The target is a bacterial HEAT repeat domain-containing protein: MDEELKKRLAKDTDGLLTYEYIANHIGECDDIIGQLVDNMIKVDPNGQFTVSAARYLAAIGREKYAPQIDALIAAAIDKDRERRYIGDLLQSIWGDDYAQRAEELSASDNNFRRIYKRLFPASAI

The starting binder is a 120-residue nanobody: EVQLLESGGGEVQPGGSLRLSCAASGFRISYSLISWYRQAPGKQREWVSVIIGEGKEDYAESVKGRFTISRDNAKNTLYLQMSSLRAEDTAVYYCAKGMMLGFDIFYNYWGQGTLVTVKP

Folding the sequences together gives this model.
Amino acid sequence: MDEELKKRLAKDTDGLLTYEYIANHIGECDDIIGQLVDNMIKVDPNGQFTVSAARYLAAIGREKYAPQIDALIAAAIDKDRERRYIGDLLQSIWGDDYAQRAEELSASDNNFRRIYKRLFPASAI
Amino acid sequence: EVQLLESGGGEVQPGGSLRLSCAASGFRISYSLISWYRQAPGKQREWVSVIIGEGKEDYAESVKGRFTISRDNAKNTLYLQMSSLRAEDTAVYYCAKGMMLGFDIFYNYWGQGTLVTVKP
């Protein structure tokens, strides 16, 4: 990432600026996508745009961006203590049938288990 | 700089066909969330169709089975193939580039539009 872009993204206070850059340059920023994701995770205080970015990347190229998607999901779980945003990941990442598959997914996917347990603590026991 | 330029509009008889194009620059269309919208005179802008990422498509109920969204990644161009056109399809058609924002899609770049007129 060049120094001018670093300076511009350093002014990002909530992750929207970094998310917009990713969305506007996707397919042409793959060499710096890791640094962009790191900056988003650094500046997003509550997970709002971290979740949005994870959903966007999963929709456009799930396998291509799998490492970045995983990092964004993990960060969103840590950031979104008030459970305002992480619920949006369930359908986007694991599909419309995630509830029917919850036991299987919880056993095989730590991020799914963490999100599902936080959102449905009585049923996850 | 992101830019979108629609073309291919014109006059057509009911039941006819038309193919709209949207030339994109400043980003790669193949990995983007791009929609067609339309606005009839005196009406609010309405969503028509979307294509996202690796080719997932969706359509407004009013155009399902009649309109097909597609793209040519080599030409960085989005298309809307319209068939079985009706008078109610008369509108200015816009392409728009968006991104997910919570439960909504936010469209921050729009083309200038191309007029489609279906004669009564």

The site is mostly helical. It includes target Y19, E20, A23 and N24, the adjoining loop of I26, G27 and E28, a helical stretch from F49 to I60, and D88. The nanobody meets it with all three of its binding loops, CDR1, CDR2 and CDR3. Numbering runs sequentially along each chain, without an antibody scheme.

Nothing here has been measured: every structure and outcome is a computational prediction. Each variant is compared with its parent, the best design up to that point.

The first variant combines M99->S and L101->F in CDR3, and it ranks worse. In the parent, M99 lies against target Y19, E20 and A23, while L101 meets target F49. The variant cannot be placed reliably on the target, and either the shorter side chain or the bulkier one could be responsible.

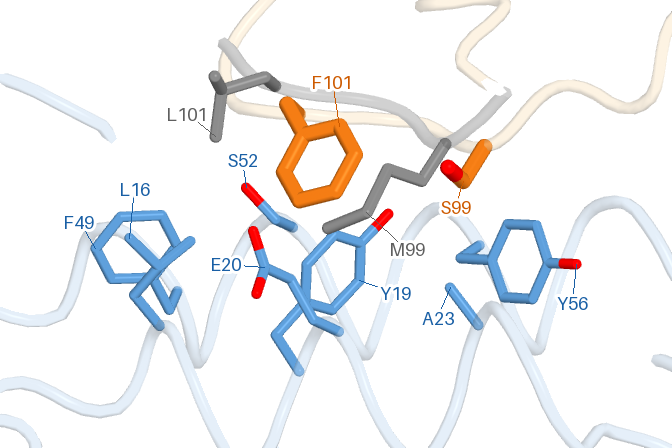
M99->S and L101->F near target Y19, E20, A23 and F49, with old side chains in gray, new ones in orange and target residues in blue. Each close-up shows one of several predicted models, with close polar atoms joined by dashes; a bond that most other predictions lack is treated as absent in the text.

Pairing Y31->N in CDR1 with Y109->L in CDR3 is predicted to be deleterious. Y31 rests on target I26 and G27 and hydrogen-bonds to target K64, whereas Y109 only grazes target N24. That makes the loss of Y31 the likelier cause, though the substitutions are not separated and their new contacts are uncertain.

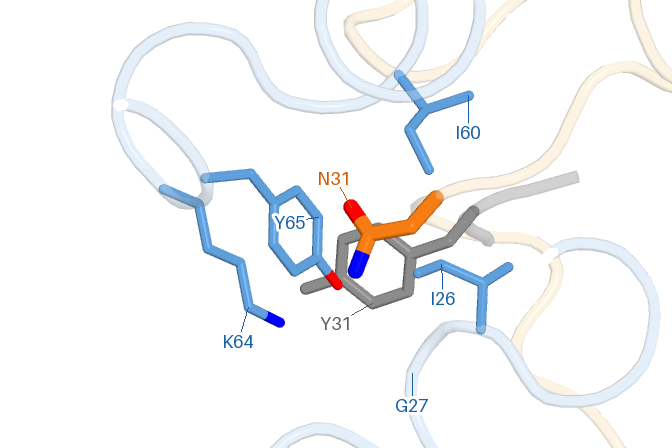
Y31->N beside target I26, G27 and K64.

R28->H, in CDR1, ranks worse. The arginine lies along target G27 and E28, where a long, positive side chain suits the acidic glutamate. Histidine is shorter and mostly uncharged, which may explain the result, but there is no dependable model of where it sits.

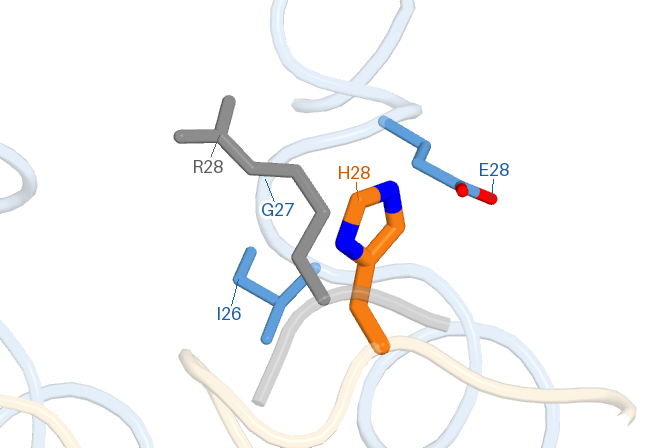
R28->H next to target I26, G27 and E28.

The CDR3 substitution M100->P is predicted to be damaging. M100 leans on target R55, and its backbone hydrogen-bonds to target Y19. Proline has no amide hydrogen and restricts the backbone, so it plausibly disturbs this arrangement. The variant's placement is unresolved.

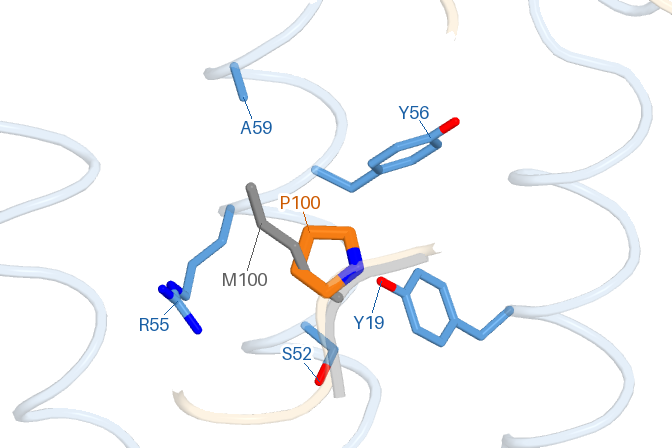
M100->P with target Y19, R55 and Y56.

F27->N, in CDR1, is predicted to be beneficial and is carried forward. The phenylalanine only brushes target N24 and E28, and asparagine keeps those light contacts while adding an equally faint one with target H25. A polar side chain may suit this polar edge better, although the contacts change too little to say.

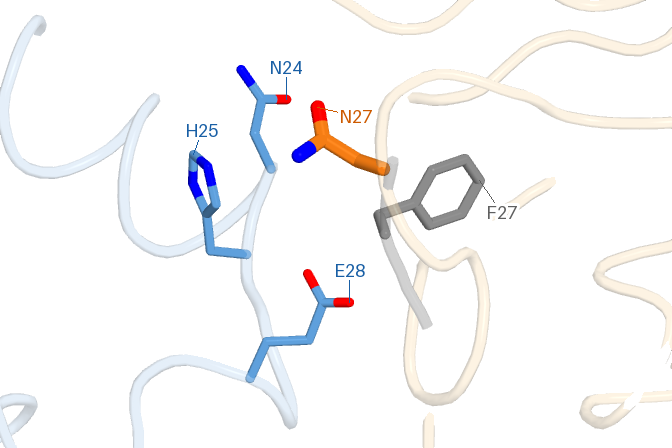
F27->N near target N24, H25 and E28.

On this new parent, I52->V in CDR2 ranks worse. Both side chains sit against target A59 and I60, and binder Y109 even gains packing and a hydrogen bond with target N24. The contacts do not explain the decline, though valine, one carbon smaller, may cover the nonpolar patch less fully.

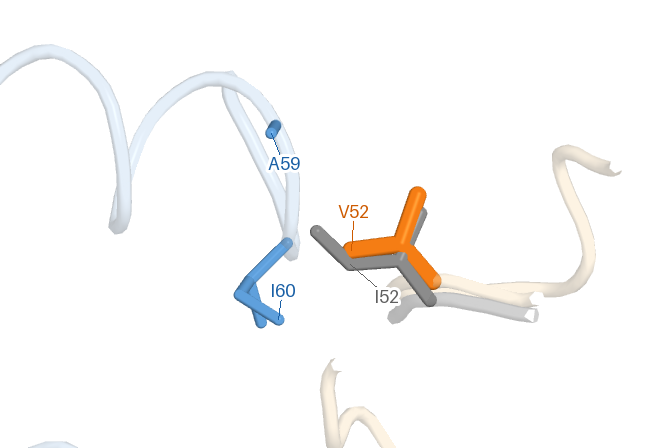
I52->V against target A59 and I60.

Combining M99->S with L101->G is predicted to be strongly deleterious. In the parent, M99 spans target Y19, E20, A23 and Y56, and L101 contacts target Y19 and F49. No trustworthy complex emerges, probably because serine and glycine leave little to lay against this aromatic surface.

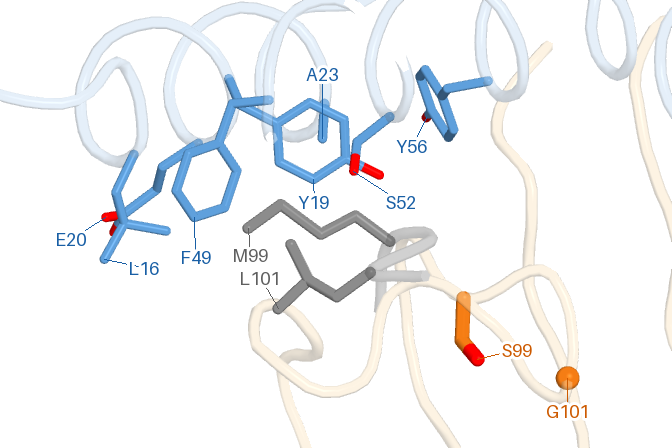
M99->S and L101->G among target Y19, A23, F49 and Y56.

The CDR1 pair Y31->R and S32->R ranks far worse. Y31 covers target I26, G27 and I60, while S32 sits at the margin of target I26, Y56 and I60. Two large, charged side chains seem a poor match for such nonpolar neighbours, though their positions cannot be modelled with confidence.

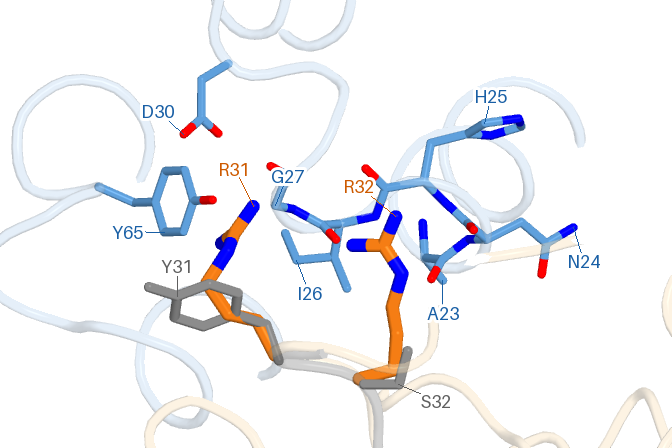
Y31->R and S32->R, laid onto the parent's pose, near target N24, I26 and G27.

N27->F together with S32->G is predicted to be advantageous, and this variant becomes the parent. The restored F27 now settles against target H25 and I26, while G32 lightly touches target I26 and I60. Binder R28 gains a backbone-to-backbone hydrogen bond with target I26 and contact with G27, and binder V2 reaches target N24. Meanwhile, binder Y31 lets go of target G27 and I60.

This design differs from the start only by S32->G, yet it outranks a design that had already beaten the start. Glycine therefore helps when position 27 is phenylalanine, perhaps by letting CDR1 lie differently along the target loop.

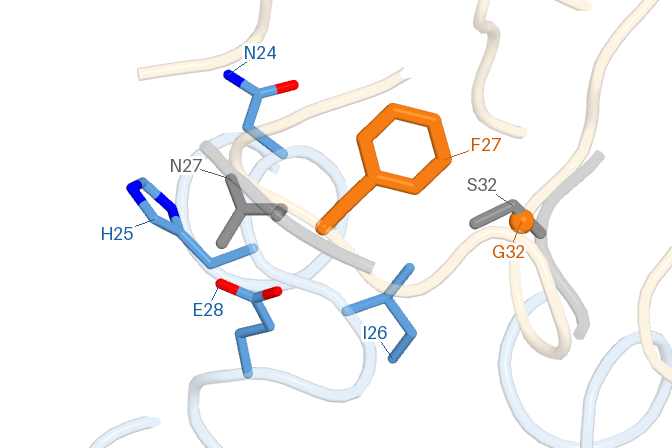
N27->F and S32->G, with the old binder laid onto the new pose, beside target N24, H25 and I26.

With N108->H in CDR3, the design ranks far worse. Either side chain hydrogen-bonds to target N24, and the differences appear in CDR1. There, F27 loses target I26, and R28 loses both its backbone bond to target I26 and its contact with G27, although binder Y31 regains target G27. The larger ring may keep its own bond at the cost of shifting the neighbouring loop.

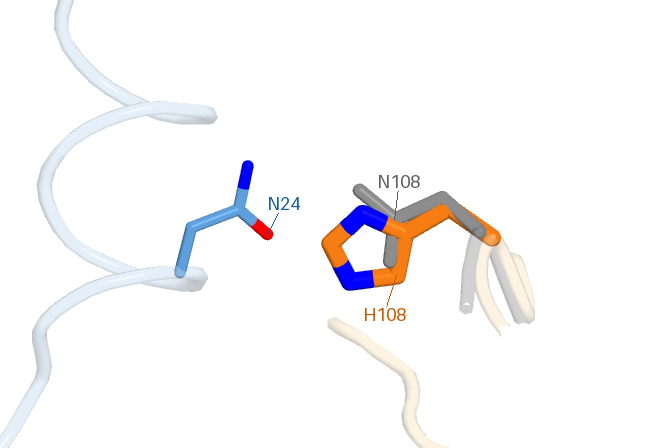
N108->H beside target N24.

In CDR2, G53->V with E54->M is predicted to be severely damaging. G53 only skims target I60, and E54 does the same with target I60 and G61, so lost contacts hardly explain it. The variant has no reliable placement. Valine may crowd the site or strain a turn that needs glycine, but the methionine could also contribute.

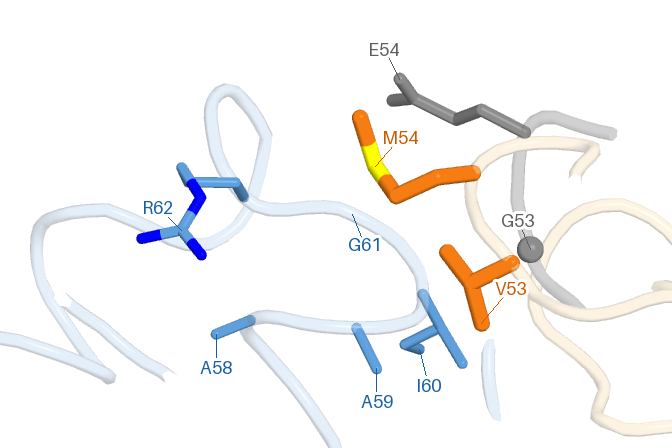
G53->V and E54->M, laid onto the parent's pose, near target A59, I60 and G61.

M100->P, now made in the G32 parent, ranks far worse. Here M100 contacts target R55, Y56 and A59 and retains its backbone bond to target Y19. Proline leaves the complex uncertain in both backgrounds, whether through its backbone constraint or the loss of methionine's reach.

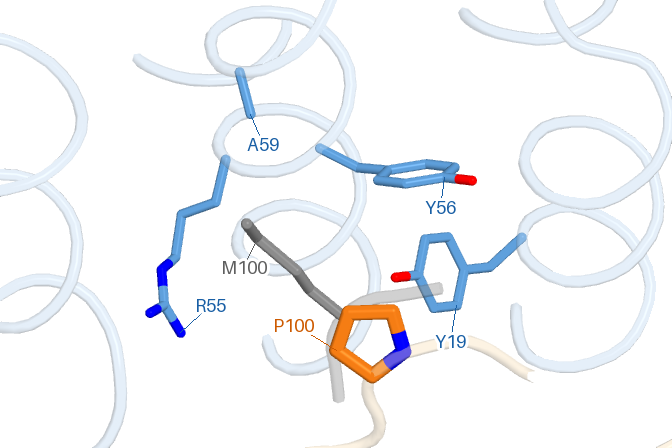
M100->P with target Y19, R55, Y56 and A59.

K97->F, at the base of CDR3, is predicted to be highly deleterious. The lysine donates a hydrogen bond to the backbone of target A23 and lies against target N24. Phenylalanine cannot make that bond and brings a rigid ring to a polar spot, which may be why no convincing arrangement is found.

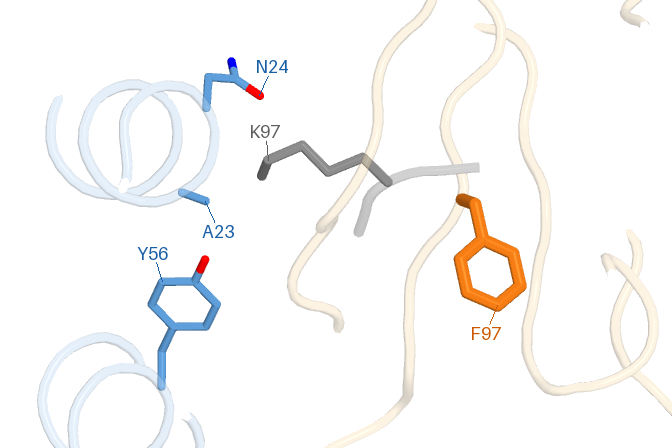
K97->F near target A23, N24 and Y56.

A variant carrying G26->T in CDR1 and M99->E in CDR3 ranks far worse. G26 has only glancing contact with target N24, H25 and E28, while M99 nestles against target Y19, E20 and A23. The new geometry is uncertain, but glutamate in methionine's place would put a negative charge beside target E20. The threonine may add a cost of its own.

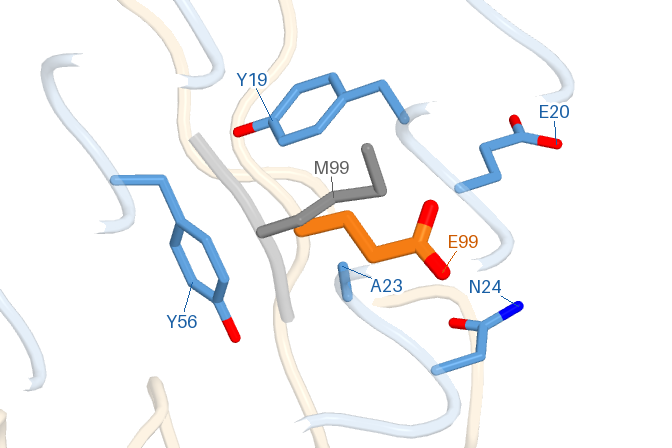
M99->E, laid onto the parent's pose, among target Y19, E20 and A23.

On its own, M99->S is predicted to be very damaging. Serine is probably too short and polar to replace methionine against target Y19, E20 and A23, and the binder is no longer placed with confidence. This suggests that M99->S also contributes to the two earlier pairs containing it, leaving the role of L101 unsettled.

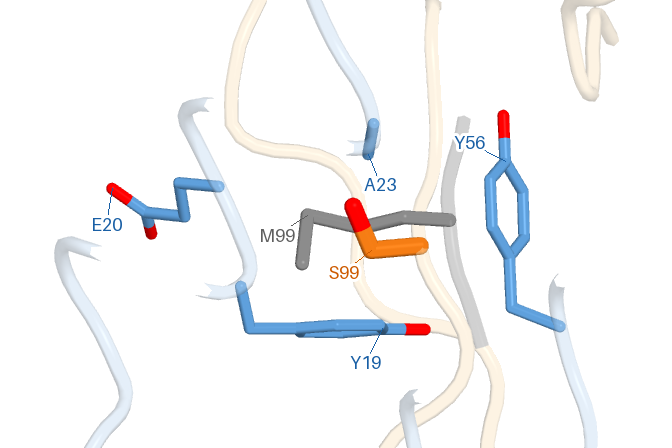
M99->S with target Y19, E20, A23 and Y56.

F27->Y ranks better and is kept. The ring trades target H25 and I26 for target N24. Elsewhere in the binder, Y31 gains contact with target G27, K97 hydrogen-bonds to target N24, and M99 reaches target Y56. In exchange, R28 gives up its backbone bond to target I26 and its contact with G27, and Y31 leaves target K64. As with asparagine earlier, a polar group at position 27 may suit this edge of the site.

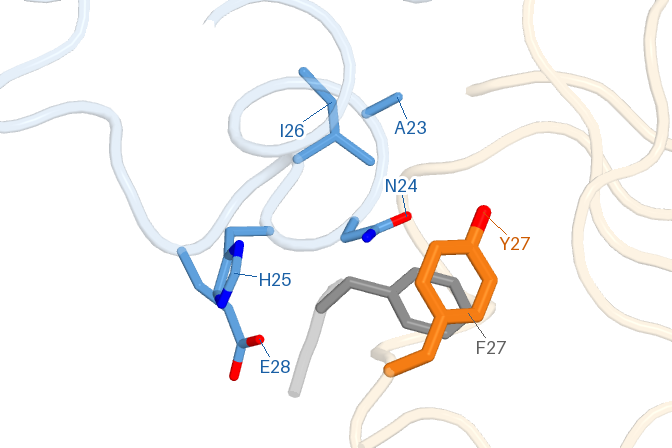
F27->Y near target N24, H25 and I26.

The best design overall carries F27->Y and S32->G relative to the start: EVQLLESGGGEVQPGGSLRLSCAASGYRISYGLISWYRQAPGKQREWVSVIIGEGKEDYAESVKGRFTISRDNAKNTLYLQMSSLRAEDTAVYYCAKGMMLGFDIFYNYWGQGTLVTVKP

It ranks far better than the starting nanobody, and its interface is predicted with moderate confidence.

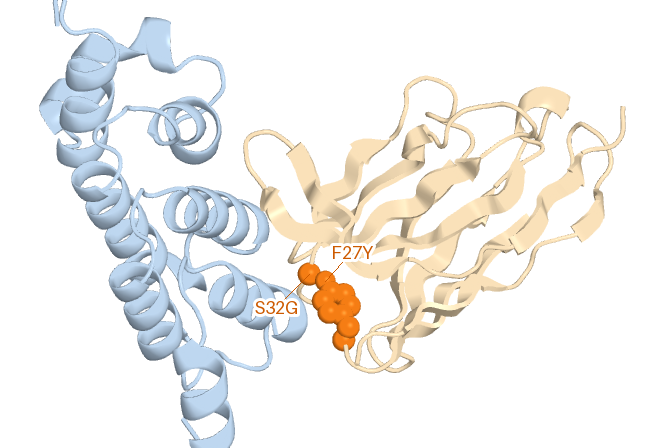
The whole final complex, with the target in pale blue, the binder in pale orange and the side chains that differ from the start as orange spheres.

For this target, the predictions favor a CDR3 that lays long, nonpolar side chains across the helices. The clearest case is M99, against target Y19, E20, A23 and Y56. Beside it, the backbones of M100 and G102 hydrogen-bond to target Y19 and R55, respectively. L101 meets target F49 and F103 meets target D88, though neither is tested alone. Target N24 is best served by polar partners, here binder K97 and N108.

In CDR1, the favored residues are tyrosine at 27 against target N24, arginine at 28 beside target E28, and glycine at 32, probably along with tyrosine at 31 over target I26 and G27. In CDR2, isoleucine at 52 is preferred to valine against target A59 and I60.

The predictions argue against serine at binder position 99, proline at 100, phenylalanine at 97, and histidine at 28 or 108. Paired substitutions also warn, less specifically, against arginines at 31 and 32, a negative charge at 99, and branched side chains in place of G26 or G53.